# Designing a minibinder for a DUF3024 protein

The target is a DUF3024 domain-containing protein from Amycolatopsis, and the sequence used here may be just one domain of it. The site combines loops, neighbouring strands and part of a helix, with a mix of nonpolar and charged side chains.

Target sequence: MSPIPELQQRQIDRWCERRVPAGQRGEYSVMSRWRGRIVTLVERRAAWASGGAAERPFAQLRYGLDEMWSLYYLADAGRWRPYPRSVPEISPVPLLDDLDRGAETGYFFQWLSPC

The binder is a helical minibinder of 65 residues.

Starting sequence: PFEAFAKNYPGLPRSDALAFYKYYLYVEGKPVSDEEGEEALRIIAQIAKEYPAEQRKFLAFIRAQ

Backbone model:
Amino acid sequence: MSPIPELQQRQIDRWCERRVPAGQRGEYSVMSRWRGRIVTLVERRAAWASGGAAERPFAQLRYGLDEMWSLYYLADAGRWRPYPRSVPEISPVPLLDDLDRGAETGYFFQWLSPC
Amino acid sequence: PFEAFAKNYPGLPRSDALAFYKYYLYVEGKPVSDEEGEEALRIIAQIAKEYPAEQRKFLAFIRAQ
């Protein structure tokens, strides 16, 4: 089994840590959930009382046997699909940049805004 | 169609250009099976290693859509 390179794992974890504005870390966070060659990125809202949704997966990075990273989004049917504005990359960094560029596209983040 | 698409990648083997085309159709929601889409993605990953300029060109194309 080829494990994920430590540097690349840290790049993904650091990206998650940096996606939370200072002063909001107790209420909102982005977390990584590692399982083998797959990391699921999850936005987490503070659940008040037991009835609230605590976590929502919004993206997945997959490290293939070919040592290439691919970015997936969660489609409406609950299925992971490749993000259409990305291609496989040697490093996770360009895909994390794609997540930042994709924030307004509706593929990844569902911002709960007061309307 | 594919022939017009492939002319944008004249230095690329036809099978690799087809992988780009199938991937584009797949991510656009056209009737491409999950198996075909995943296969195209695997081929595209190999294209990055051998034809990085062509993959950057393809990336620019799909970003512009």

Structures and outcomes are computed, so every gain or loss in binding is a prediction that no measurement has confirmed. Each design is made from the best one so far, the incumbent, and compared with it. The first incumbent is the starting design, which has no reliable placement on the target.

## Design 1: A48E and I62V

What happens when the binder gains an acid in helix 3, A48E, and a smaller side chain in helix 4, I62V?

Result: The design ranks lower. The binder is not reliably placed before or after, so contacts cannot explain the difference.

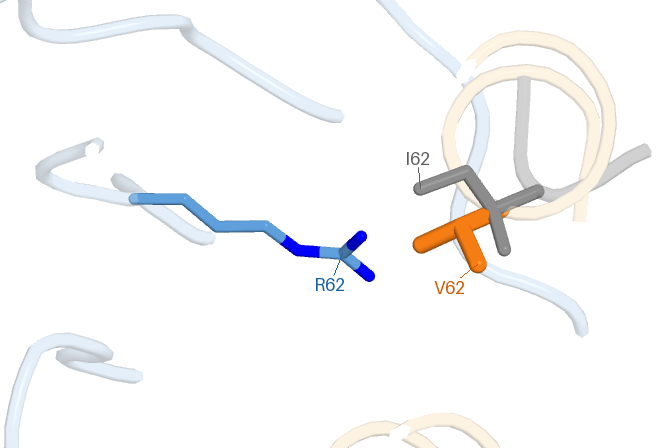
I62V near target R62, with the old binder laid onto the new pose; in close-ups the old side chain is gray, the new one orange and target residues blue. Only one of the repeated predictions is pictured each time, with dashes for its possible hydrogen bonds; the text follows the consensus of the predictions, so the two can differ.

## Design 2: E38F and Q55L

How does the binder fare with two polar residues made hydrophobic, E38F in helix 3 and Q55L in helix 4?

Result: This is a predicted loss. The added nonpolar surface produces no dependable binding geometry, and neither change is kept.

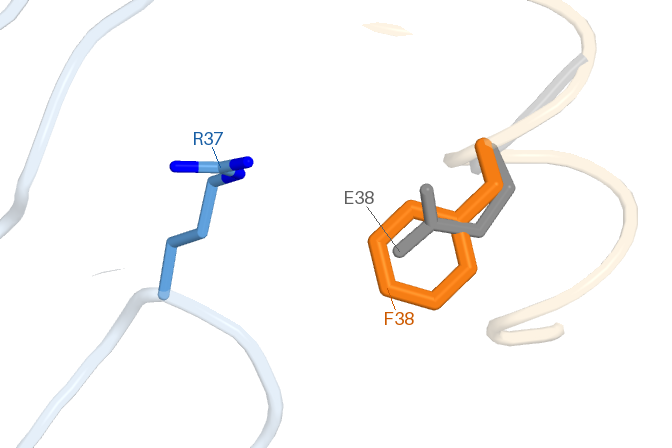
E38F near target R37, with the old binder laid onto the new pose.

## Design 3: D34N and A48N

What about two asparagines in binder helix 3, with D34N removing a charge and A48N adding a polar group?

Result: The pair ranks lower. Placement remains uncertain, leaving no trustworthy contacts to interpret, and the starting design stays the incumbent.

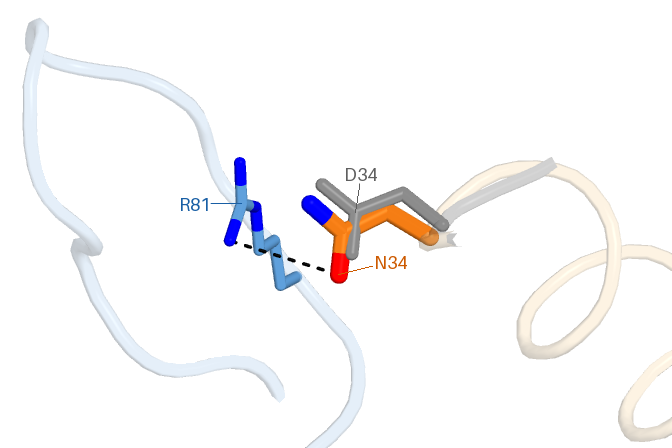
D34N near target R81, with the old binder laid onto the new pose.

## Design 4: Q55Y and L59A

In binder helix 4, what follows from adding a ring, Q55Y, and trimming a side chain one turn away, L59A?

Result: The predicted gain is large, and this becomes the incumbent. The binder now has a defined position on a target loop. Its Y55 rests against target V87 and hydrogen-bonds to E89 and the backbone of P88, while binder A59 also touches V87.

Tyrosine plausibly suits this spot because it offers both a nonpolar ring and a hydroxyl, and alanine may let the helix come closer. The changes arrive together, so neither can take the credit alone.

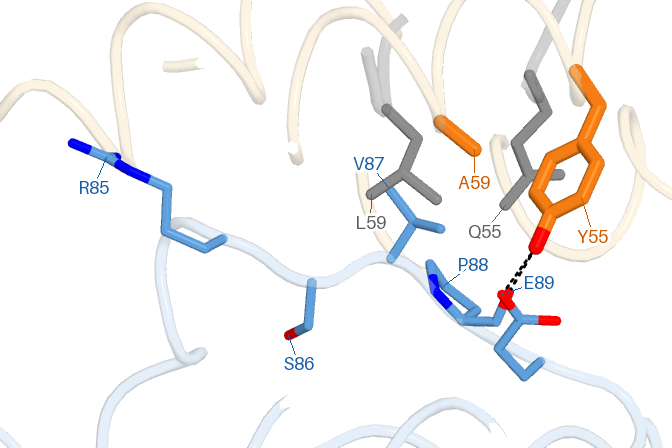
Q55Y and L59A beside target residues R85 to E89.

## Design 5: Y26R and L41R

How does arginine do at two binder positions, Y26R in helix 2 and L41R in helix 3?

Result: It ranks lower. Binder Y26 and L41 both lie against target P82 in the incumbent, but R26 only grazes it and R41 leaves it. R41 keeps the contact with target P88 and adds a hydrogen bond to S70.

Elsewhere, binder Y23 gains target V87, while binder E38 loses target Y72 and binder A45 loses target P88. Flexible, charged side chains probably cover a proline ring less well than tyrosine and leucine do.

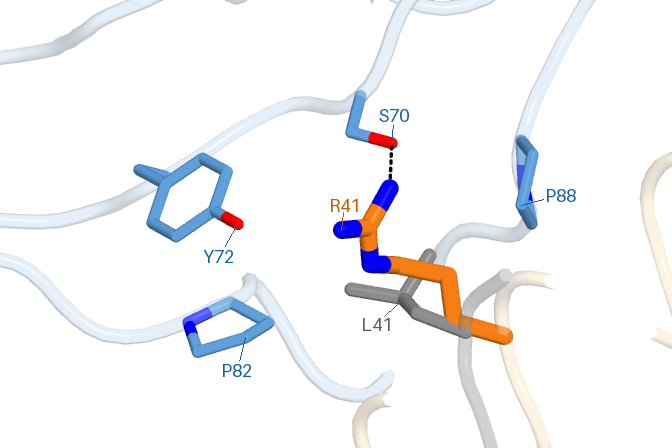
L41R with target S70, Y72, P82 and P88.

## Design 6: Y26H and K49R

What do the more conservative binder changes Y26H, in helix 2, and K49R, in helix 3, bring?

Result: They bring a predicted loss. H26 hydrogen-bonds to the backbone of target P82 but gives up tyrosine's packing there. Binder K49 hydrogen-bonds to the backbone of target D66 and lies along M68, whereas R49 merely brushes D66. Binder A45 also loses target P88.

Keeping a ring or a charge does not guarantee the same fit, though either change could be responsible.

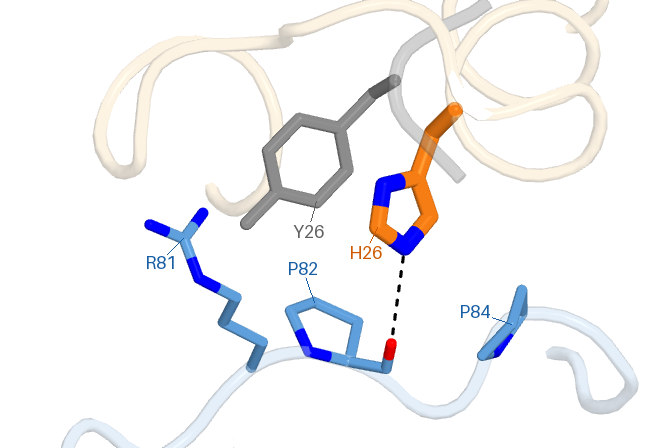
Y26H with target R81, P82 and P84.

## Design 7: E28D and R42N

What is the effect of shortening two binder side chains, E28D in helix 2 and R42N in helix 3?

Result: The design ranks far lower and loses its reliable placement. In the incumbent, binder E28 only skims target R85, and binder R42 only skims target D66. Such light contacts do not explain so large a drop. Both pairs are oppositely charged, so longer-range attraction may matter, as may the tendency of aspartate and asparagine to weaken helices.

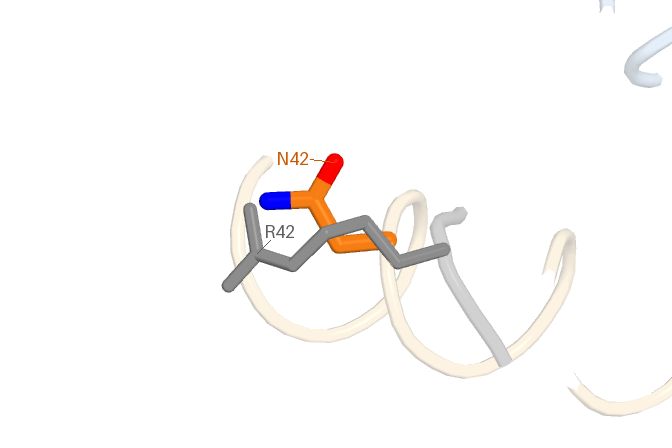
R42N, with no target residue close enough to be drawn.

## Design 8: D16L and K22A

What happens when binder helix 2 trades two charges for nonpolar residues, D16L and K22A?

Result: This pair ranks higher and becomes the incumbent. Neither position touches the target consistently, before or after, so contacts offer no explanation. Leucine and alanine both favor helices and might steady the binder's own fold.

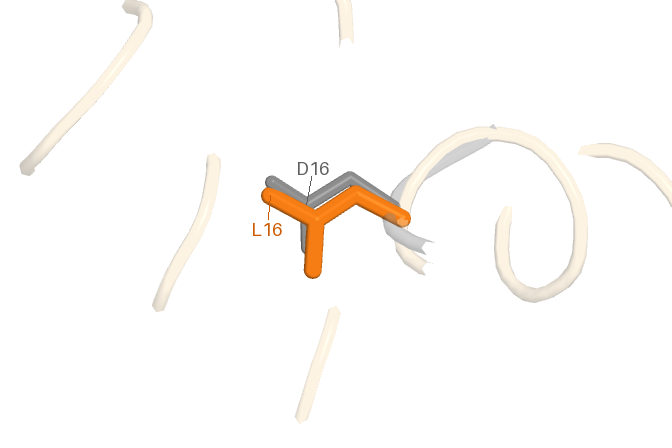
D16L, with no target residue close enough to be drawn.

## Design 9: D34K and Y55R

How does the binder respond to positive charge from D34K in helix 3 and Y55R in helix 4?

Result: The predicted loss is large. In the incumbent, binder D34 forms salt bridges with target R79 and R81, and binder Y55 engages target V87, P88 and E89. After the changes, the binder has no dependable position.

Lysine would be expected to repel the target arginines, and arginine lacks tyrosine's aromatic ring. Either change, or both, could unsettle the interface.

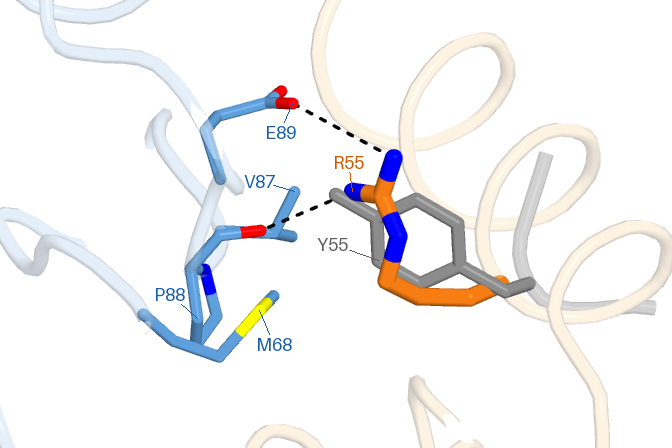
Y55R with target M68, V87, P88 and E89.

## Design 10: Y23L

What does swapping an aromatic side chain for an aliphatic one, Y23L, do in binder helix 2?

Result: This single change ranks far lower. Binder Y23 hydrogen-bonds to the backbone of target Y83 and S86, while leucine makes only glancing contact with target S86 and V87. New packing between binder I62 and target S86 does not compensate.

The likely lesson is that this loop exposes backbone polar groups, which tyrosine's hydroxyl can reach and a hydrocarbon cannot satisfy.

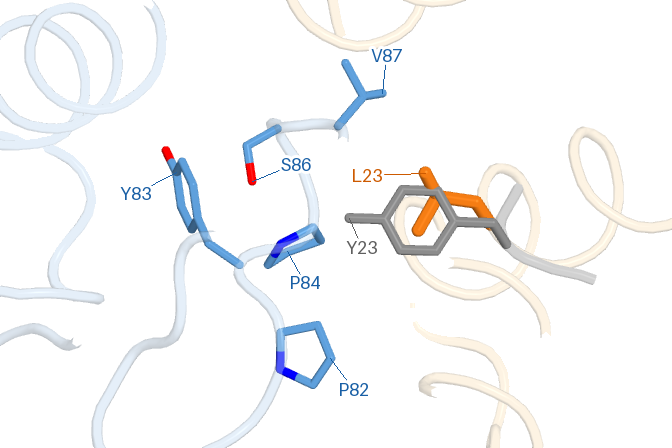
Y23L with target P82, Y83, P84, S86 and V87.

## Design 11: D34Y and E38M

What if two acids in binder helix 3 become uncharged, through D34Y and E38M?

Result: A large predicted loss follows. The salt bridges from binder D34 to target R79 and R81 give way to a faint touch between Y34 and target W80. Binder E38 both packs against and hydrogen-bonds to target Y72, but M38 hardly reaches it. This patch appears to prefer charged partners to nonpolar bulk.

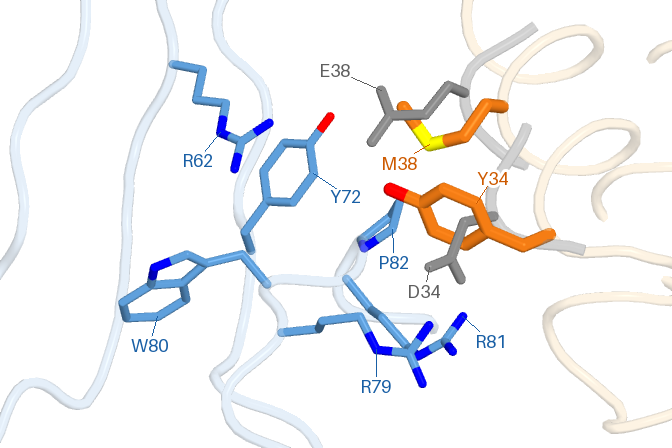
D34Y and E38M with target R62, Y72 and R79 to P82.

## Design 12: I62L

How does I62L, which only moves a branch point in a side chain of binder helix 4, turn out?

Result: It ranks far lower. Binder I62 sits against target R85 and V87, and leucine keeps only R85. Binder Y26 also loses its packing on target P84 and its hydrogen bond to the backbone of P82, both present in the current incumbent.

The two isomers are similarly hydrophobic, so shape is the probable cause, with a local mismatch shifting contacts on another helix.

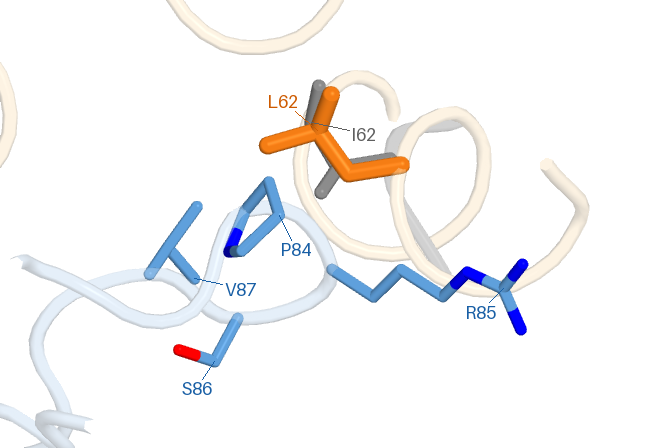
I62L with target P84, R85, S86 and V87.

## Design 13: K49A

What comes of cutting a lysine in binder helix 3 back to alanine, K49A?

Result: The change is a predicted loss. Alanine keeps neither the hydrogen bond to the backbone of target D66 nor the packing on M68. Binder A59 and I62 pick up contacts with target V87 and S86, respectively, without making up the difference.

Arginine also loses lysine's contacts in design 6, which suggests that its particular reach and amine tip matter beyond charge alone.

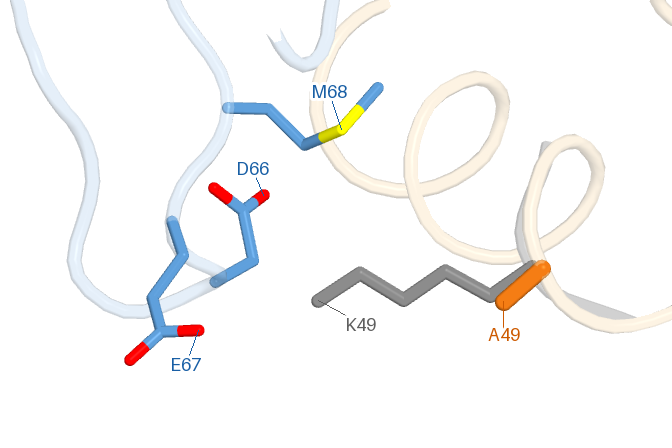
K49A with target D66, E67 and M68.

## Design 14: G37I

What happens when a glycine in binder helix 3 takes on a branched side chain, G37I?

Result: The design ranks higher and is the new incumbent. Glycine has no consistent contact with the target, whereas I37 settles against target P82. Binder Y23 also gains packing on target P84.

Isoleucine seems to fill unused space beside the proline, joining binder Y26 and L41. Replacing a flexible glycine may also firm up the helix.

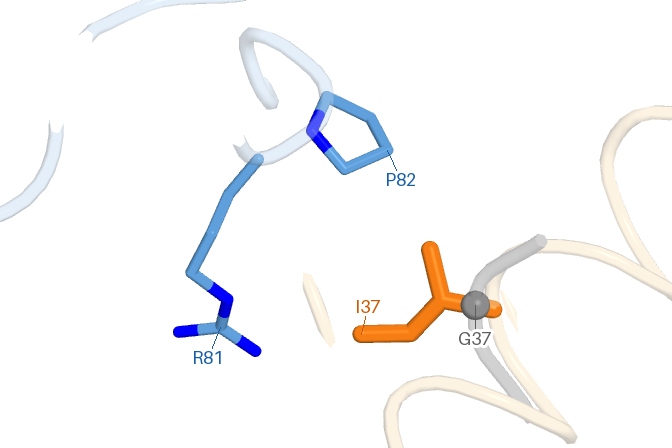
G37I with target R81 and P82.

## Design 15: D34T and R63Y

How do two neutral, hydroxyl-bearing residues perform in the binder, D34T in helix 3 and R63Y in helix 4?

Result: Together they rank lower. T34 hydrogen-bonds to target R81 but loses aspartate's salt bridges. Binder R63 forms salt bridges with target E89 and D98, despite sitting near the positive R101. Y63 replaces these with hydrogen bonds and packs against target S86, V87 and D98.

Elsewhere, the backbone of binder V32 bonds to target R81, binder E38 pairs with target R62, and binder A45 moves from target P88 to D66. Binder K49 loses target M68. The new contacts apparently do not repay the lost charge pairs and packing.

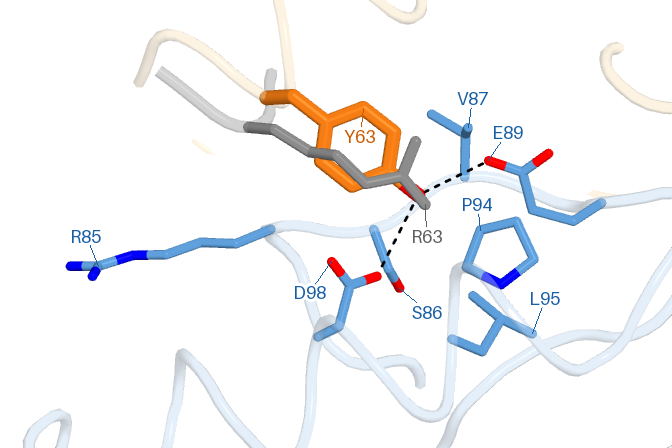
R63Y with target R85, S86, V87, E89, P94, L95 and D98.

## Design 16: I44S and F58I

What follows from two smaller binder side chains, I44S in helix 3 and F58I in helix 4?

Result: The outcome is a predicted loss. S44 still touches target P88, but I58 loses phenylalanine's contact with target V87. Binder Y23 loses its packing on target P84, and binder E38 lets go of target Y72. Binder A45 and I62 gain target D66 and S86, respectively. Thinner nonpolar cover over the loop is a plausible cause, although the changes cannot be separated.

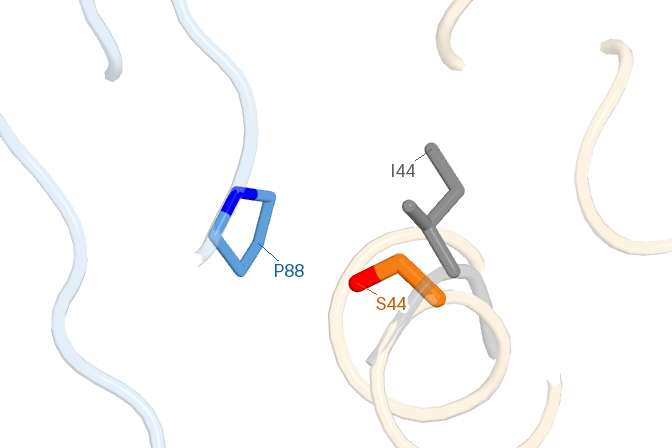
I44S with target P88.

## What this target wants from a binder

The best design overall is design 14, which carries D16L, K22A, G37I, Q55Y and L59A. It ranks far higher than the start and has a confidently predicted interface.

Final sequence: PFEAFAKNYPGLPRSLALAFYAYYLYVEGKPVSDEEIEEALRIIAQIAKEYPAEYRKFAAFIRAQ

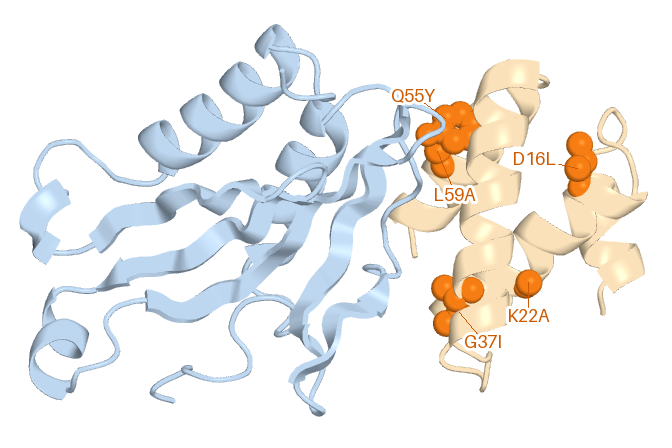
The final complex, with the target pale blue, the binder pale orange and side chains that differ from the start shown as orange spheres.

The predictions favor close-fitting nonpolar cover for the target's stretch from P82 to P88. Binder Y26, I37 and L41 surround P82, and binder Y23, Y26 and V27 meet P84. Target V87 takes binder Y55, F58 and I62, while target P88 takes binder L41, I44 and A45. Tyrosine is favored at binder positions 23, 26 and 55, where packing comes with hydrogen bonds to the target backbone.

Around this core, the predictions favor matched polar partners. Binder D34 faces target R79 and R81, binder E38 bonds to target Y72, binder K49 reaches target D66 and M68, and binder R63 pairs with target E89 and D98.

They disfavor the changes tried at those charged positions, arginines in the proline-covering patch, and trading Y23, I62 or K49 for a residue that loses its contacts. Several of these preferences rest on paired changes. The clearest single-change evidence supports tyrosine at binder position 23, isoleucine at 37 and 62, and lysine at 49.